The target is a plasmid stabilization system protein from Brevundimonas.

Target sequence: MGRSPAGAGGPDEAETRRAVVILTVSDQARRDIDAQIDWLAKRSPASAERALDAILSTFDLLQDFPLLGNETERGWREKKVEFGRDGYVICYVVRPADLFVVRFFHPRQDRGETGVES

Starting antibody Fv, with heavy (HC) and light (LC) chains each numbered sequentially: VH: QVQLVQSGAEVRKPGASVTVSCKTSGYTFTPDNIVWVRQAPGQGLEWMGVIIVKDGDTYFAQKFKGRVTLTRDTSTSTVFMELSSLRSDDTAIYYCARGDRITRGGRMVLIIDFWGQGTLVTVSS VL: DIVMTQSPLSLPVTPGEAASISCRSSQSLVNANGISKLDWYLQKPGQSPQLLIYLASNRLTGVPHRFSGSGSGTEFTLKISRVEAEDVGVYYCMQFTLGPTFGQGTKVEIK

Predicted structure:
Amino acid sequence: MGRSPAGAGGPDEAETRRAVVILTVSDQARRDIDAQIDWLAKRSPASAERALDAILSTFDLLQDFPLLGNETERGWREKKVEFGRDGYVICYVVRPADLFVVRFFHPRQDRGETGVES
Amino acid sequence: QVQLVQSGAEVRKPGASVTVSCKTSGYTFTPDNIVWVRQAPGQGLEWMGVIIVKDGDTYFAQKFKGRVTLTRDTSTSTVFMELSSLRSDDTAIYYCARGDRITRGGRMVLIIDFWGQGTLVTVSS
Amino acid sequence: DIVMTQSPLSLPVTPGEAASISCRSSQSLVNANGISKLDWYLQKPGQSPQLLIYLASNRLTGVPHRFSGSGSGTEFTLKISRVEAEDVGVYYCMQFTLGPTFGQGTKVEIK
Repeated sequence: MGRSPAGAGGPDEAETRRAVVILTVSDQARRDIDAQIDWLAKRSPASAERALDAILSTFDLLQDFPLLGNETERGWREKKVEFGRDGYVICYVVRPADLFVVRFFHPRQDRGETGVES
Repeated sequence: QVQLVQSGAEVRKPGASVTVSCKTSGYTFTPDNIVWVRQAPGQGLEWMGVIIVKDGDTYFAQKFKGRVTLTRDTSTSTVFMELSSLRSDDTAIYYCARGDRITRGGRMVLIIDFWGQGTLVTVSS
Repeated sequence: DIVMTQSPLSLPVTPGEAASISCRSSQSLVNANGISKLDWYLQKPGQSPQLLIYLASNRLTGVPHRFSGSGSGTEFTLKISRVEAEDVGVYYCMQFTLGPTFGQGTKVEIK
């Protein structure tokens, strides 16, 4: 599916761009992302759009620099998505064939857990 | 016109630290990335690391982890590379360069297209 | 930790002759798209490096057509069809699949 027309060929038609490095989003990570975007869309459709743009921009960055995310004890890498105060975290592994996004979450800040919003 | 202008040559003793600045102009600083490469006298090019200007995140070659710090000041469009615990074999010309994202044949690719003039750092006792 | 090995390390040429530089990687650079993230740089005497070829075979805008790149996987070649005096310098290949590494360089000089 095409995005908003901003491609190199001009504004008339959107084209799907393809990166040199393949990035694959797992079914669970897609559901994780959808949940966050749907939650925002209920409060502000404009914020949901900006969040999605930030997520996609971060995917682009990881395709340029696969090792940018910090290694974790869980065996995956984590890269922060800059958005709002708290942002998001992309959890991924580097595989021979692709970058594989395993999970996606908002840092812990829910009302049922003790913590500080950051 | 894109320009990366580095600070001048430095002389240091072993064990000291050095900071090299890289001031950019002629393009929008925030969307691009600045990479660092060094070259010892008579030797080849050696990749050190990269700073993502937008968020300040960094990624280093394993050889330099723990000794190199990259920072940026968006108000002055400047990146700083600090190398600590200097040794004589750190004597080299240090280059900053722009990581630019271009589209070719329907694909997005990162290239390193504009380089600073280089900064000679000499470490001698 | 991909080692890039260039040959020859020194290449004297007569102006107008063709030149060929090889670059071999210690492991395949081909990703799932069939694309190798392999770039070629020229460092002229006293100058900073300049990009010539990216993704094995794409000339950067403004690079003369006498430069061509080819190869995939582990074997790559930069060719200069007719060497000119301004082509002297050290040529480097660089891979950027996960962590970037350069070849040792090939010094091209006029004999």

All structures and binding outcomes here are computer predictions, not measurements.

## Candidate 1: HC 110, LC 32

When L to R at HC position 110 and A to L at LC position 32 were introduced into the starting baseline, predicted binding declined sharply. HC L110 had rested against target D64 and F65, and LC A32 against target I22 and A97. The candidate could not be placed reliably, so charge beside F65 and crowding near I22 were only possible causes.

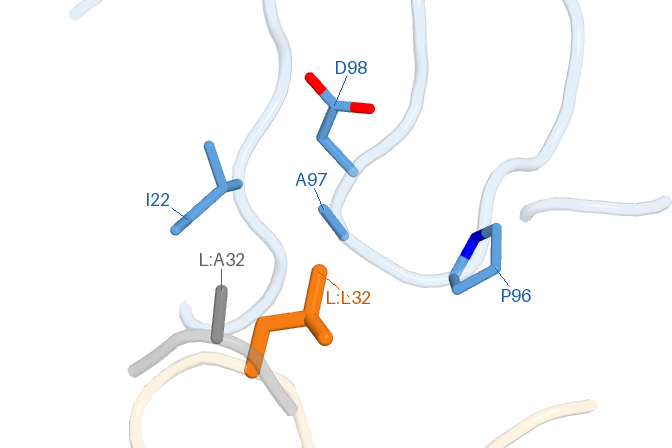
A to L at LC position 32, with the old side chain gray, the new one orange, and target I22, P96, A97 and D98 blue. These views use one predicted model apiece and draw its polar contacts as dashes; only those that persist from model to model count as bonds in the text.

## Candidate 2: HC 107 and 108

In the model, R to Y at HC position 107 with M to R at HC position 108 appeared to boost binding. HC Y107 lay against target R18 and V20, which arginine had only grazed. HC R108 gave up methionine's contact with target R17 but kept the backbone hydrogen bond to R18. It added salt bridges to target D60 and D64, a hydrogen bond to Q63, and packing against A19 and D60, though HC R101 stopped packing against D60. Aromatic packing and charge pairing may both have helped. Both mutations entered the baseline.

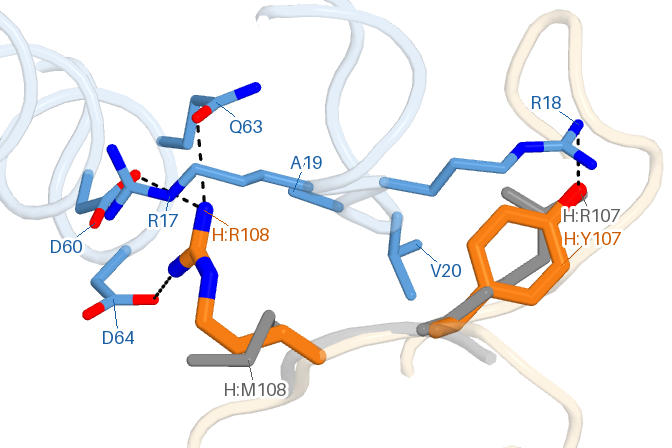
R to Y at HC position 107 and M to R at 108, with target R18, V20, D60, Q63 and D64.

## Candidate 3: LC 33 and 98

N to P at LC position 33 and L to A at LC position 98 yielded a binder predicted to grip far less firmly than the baseline. LC N33 had hydrogen-bonded to the backbone of target A19 and V20 and packed against I22; proline, lacking a donor, merely brushed I22. LC A98 scarcely reached target L67, where leucine had covered P66 and L67. Either loss could have mattered.

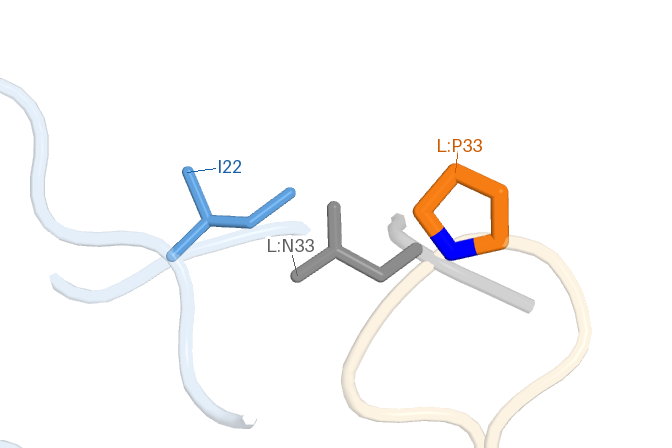
N to P at LC position 33 beside target I22, with the old binder overlaid on the new pose.

## Candidate 4: HC 110, LC 31

With L to V at HC position 110 and N to K at LC position 31, computed affinity fell steeply. HC V110 still met target D64 and F65, but LC K31 lost asparagine's hydrogen bond to the target V20 backbone and only skimmed that loop. This suggested that lysine was too long for the site, though valine could have contributed.

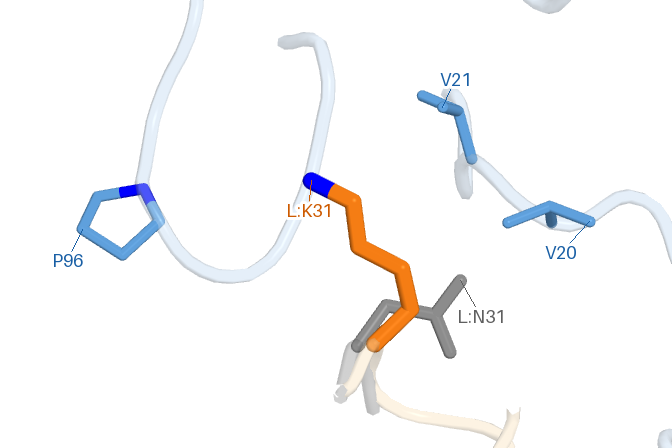
N to K at LC position 31, with target V20, V21 and P96.

## Candidate 5: HC 50 and 107

Per the model, V to L at HC position 50 with Y to G at HC position 107 probably impaired recognition severely. HC V50 had contacted target F65, and HC Y107 target R18 and V20. No dependable pose emerged, but glycine removed the ring's packing surface, and leucine may have crowded F65.

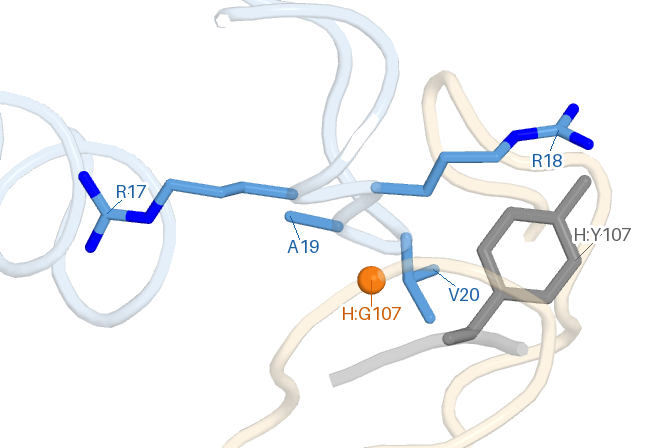
Y to G at HC position 107, overlaid on the baseline pose beside target R17 through V20.

## Candidate 6: HC 101 and 108

When R to Y at HC position 101 and R to Q at HC position 108 were introduced, predicted binding dropped far below the baseline. Both arginines had formed salt bridges with target D64, and HC R108 also with D60. The new complex was too uncertain to read, but neutral replacements presumably left these acids without charged partners.

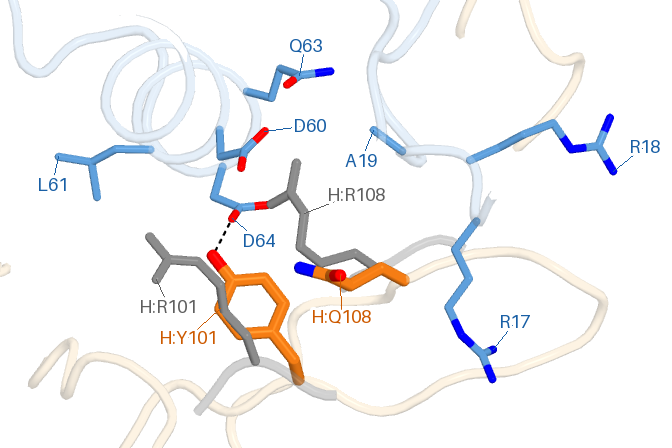
R to Y at HC position 101 and R to Q at 108, with target R18, D60, Q63 and D64.

## Candidate 7: HC 57 and 59

D to I at HC position 57 with Y to M at HC position 59 appeared to compromise modelled binding badly. HC D57 had paired with target K79 and touched L68, while HC Y59 leaned on target L67. No trustworthy pose was found; losing the salt bridge, the ring or both was a plausible cause.

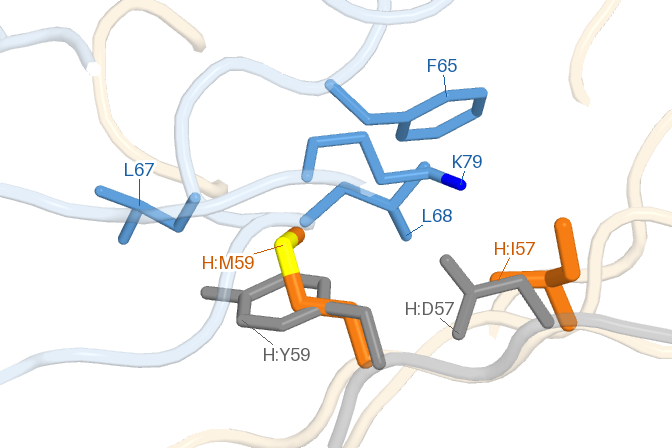
D to I at HC position 57 and Y to M at 59, with target F65, L67, L68 and K79.

## Candidate 8: HC 33, LC 32

N to R at HC position 33 and A to F at LC position 32 gave a much weaker predicted grip. HC R33 kept asparagine's contact with target F65, reached L61 and formed a salt bridge with D64. However, HC R108 lost its packing against target D60 and its bond to Q63, and LC F32 only grazed target I22, where alanine had sat closely. The added bulk may have disturbed more than the new bridge repaid.

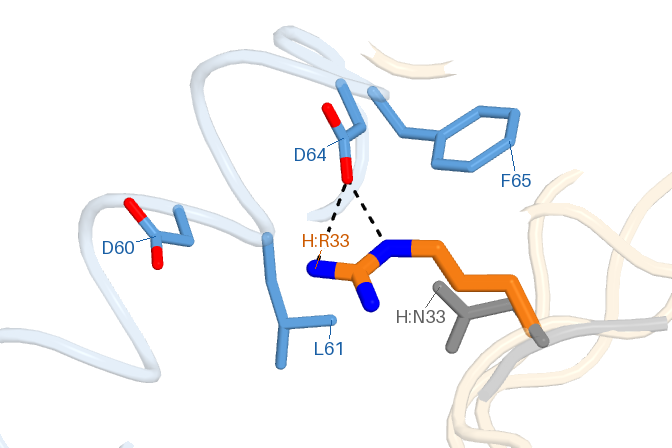
N to R at HC position 33 near target L61, D64 and F65, with the old binder overlaid on the new pose.

## Candidate 9: HC 50 and 58

With V to M at HC position 50 and T to Y at HC position 58, expected affinity plunged. HC V50 had pressed against target F65, while HC T58 hardly met target L68. The new contacts could not be assigned. As in candidate 5, room at HC 50 may have been limited, but neither candidate isolated that position.

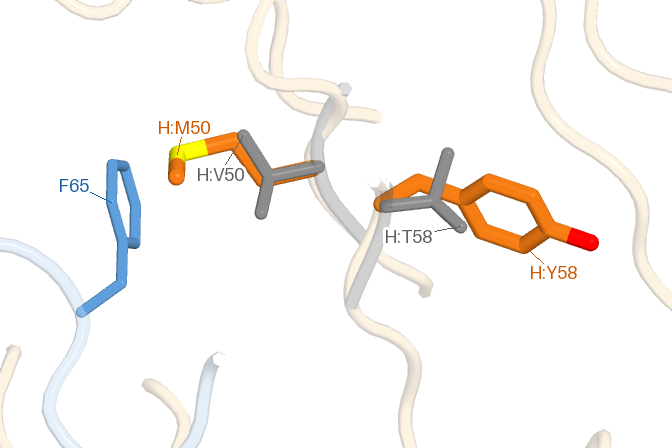
V to M at HC position 50 and T to Y at 58, overlaid on the baseline pose near target F65.

## Candidate 10: HC 107, LC 96

According to the model, Y to K at HC position 107 with F to E at LC position 96 probably did great harm to recognition. HC K107 only brushed target R18 and V20, where tyrosine had packed, and LC E96 lost phenylalanine's contact with target F65. Hydrogen bonds from HC R108 to target Q63 and LC N33 to target V20 also disappeared. Charged side chains seemed poor substitutes for rings against these largely nonpolar surfaces.

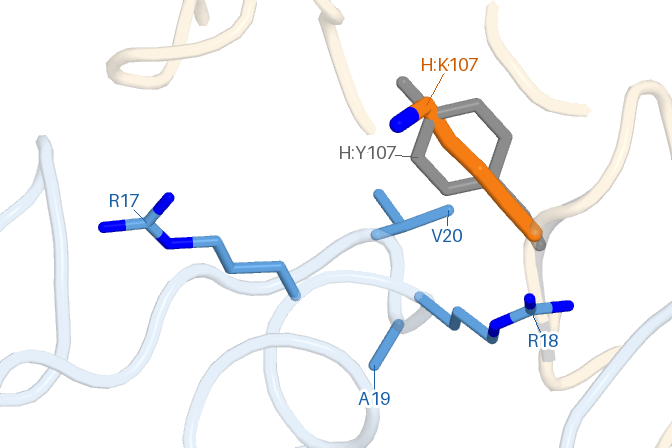
Y to K at HC position 107, with target R17 through V20.

## Candidate 11: HC 33 and 101

When N to F at HC position 33 and R to L at HC position 101 were introduced, computed binding declined greatly. HC N33 had sat against target F65, and HC R101 had paired with target D64. Leucine could not preserve that salt bridge, and phenylalanine may have been too large, but no reliable pose distinguished these explanations.

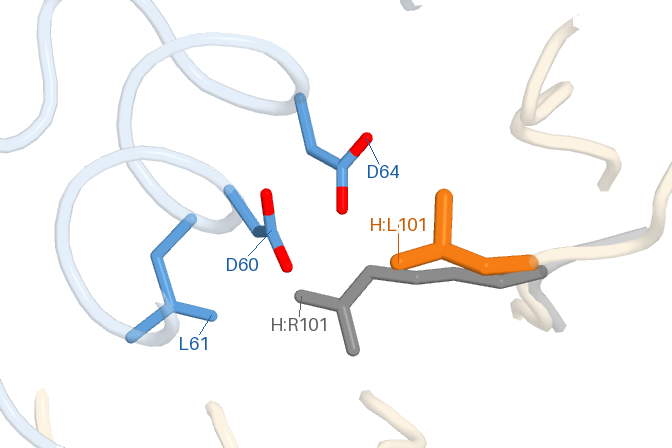
R to L at HC position 101, overlaid on the baseline pose near target D60, L61 and D64.

## Candidate 12: HC 53, LC 99

V to P at HC position 53 with G to T at LC position 99 appeared to strengthen predicted binding over the baseline, still candidate 2. Before and after, HC 53 made no consistent target contact and LC 99 only grazed target L67, while LC N31 lost its packing against target V20. The contacts did not explain the gain, though either mutation might have stiffened its loop. Both were carried forward.

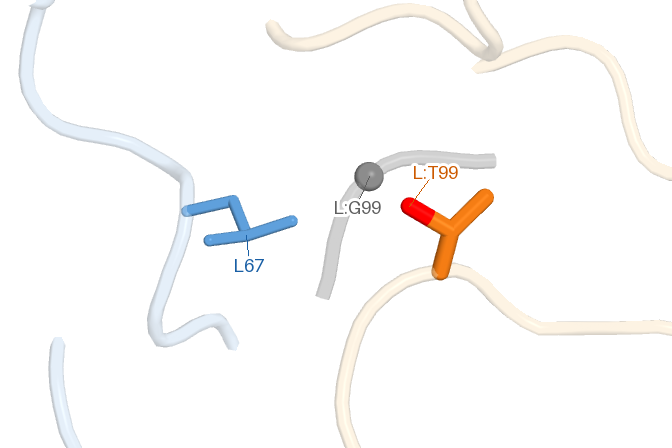
G to T at LC position 99, beside target L67.

## Candidate 13: HC 101, LC 31

R to K at HC position 101 and N to H at LC position 31 produced a binder expected to hold far less firmly than the new baseline. HC K101 kept the salt bridge to target D64 but lost packing against D60. LC H31 traded the hydrogen bond to target V20 for contact with V21. HC R108 and V109 also lost their hold on V20, suggesting a loosened fit along that target loop.

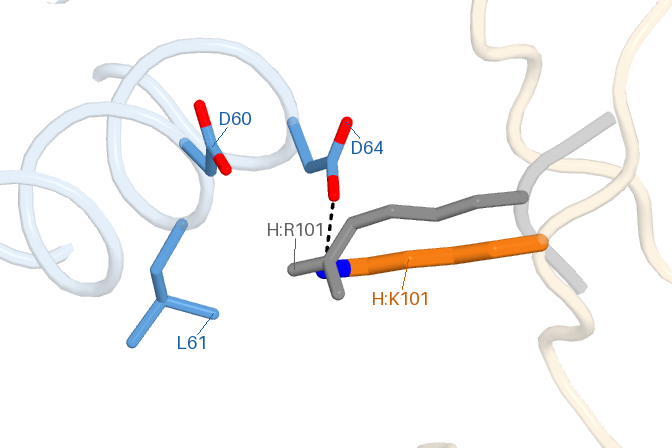
R to K at HC position 101, with target D60, L61 and D64.

## Candidate 14: HC 101, LC 32

Where R to K at HC position 101 was paired with A to P at LC position 32, predicted affinity fell. HC K101 again retained target D64 and lost D60. LC P32 kept contact with target A97 and added I22, but HC R108 lost hydrogen bonds to target V20 and Q63, and HC V109 left V20. The shared lysine may have contributed to both declines; the smaller drop here suggested that LC P32 was better tolerated than LC H31.

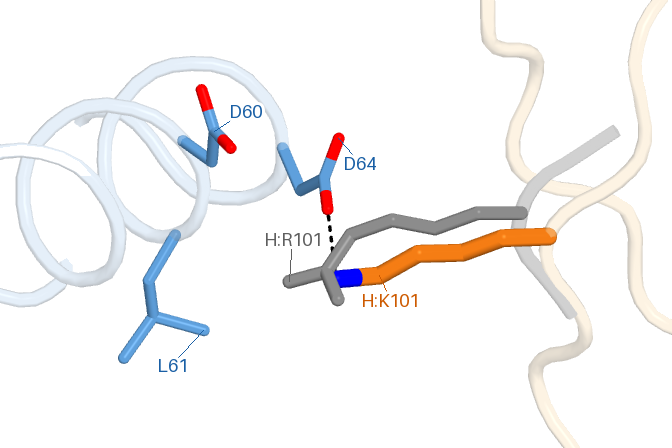
R to K at HC position 101, near target D60, L61 and D64.

## Final design and target preferences

Candidate 12 was the best overall, with a confidently modelled interface and far better predicted binding than the start. It carried HC P53, Y107 and R108, and LC T99.

Final sequences: VH: QVQLVQSGAEVRKPGASVTVSCKTSGYTFTPDNIVWVRQAPGQGLEWMGVIIPKDGDTYFAQKFKGRVTLTRDTSTSTVFMELSSLRSDDTAIYYCARGDRITRGGYRVLIIDFWGQGTLVTVSS VL: DIVMTQSPLSLPVTPGEAASISCRSSQSLVNANGISKLDWYLQKPGQSPQLLIYLASNRLTGVPHRFSGSGSGTEFTLKISRVEAEDVGVYYCMQFTLTPTFGQGTKVEIK

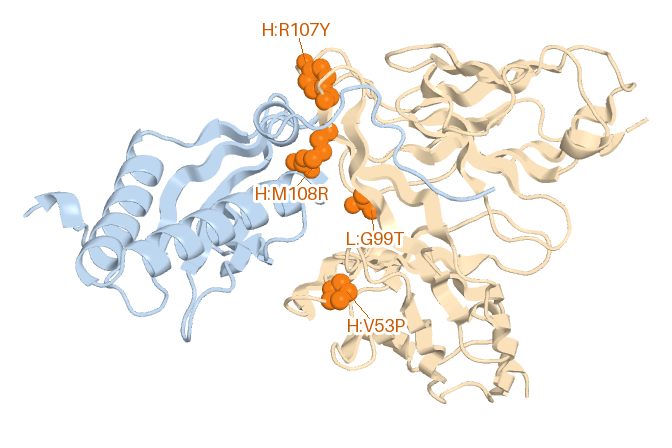
The final complex, with the target pale blue, the binder pale orange and the mutated side chains as orange spheres.

Because mutations came in pairs, single-position preferences remained inferences. The predictions favored arginines at HC 101 and 108 facing target D60 and D64, and an acid at HC 57 facing target K79. Along the target loop from R18 to I22, they favored tyrosine at HC 107, hydrogen-bonding asparagines at LC 31 and 33, and a small residue at LC 32.

Against the target's hydrophobic stretch from F65 to L68, they favored compact HC N33 and V50, aromatic HC Y59 and LC F96, and leucines at HC 110 and LC 98. HC P53 and LC T99 helped as a pair despite little contact. The predictions argued against neutralizing the salt bridges, replacing nonpolar contacts with charges, adding bulk at the compact positions, or giving up hydrogen bonds to the target V20 backbone.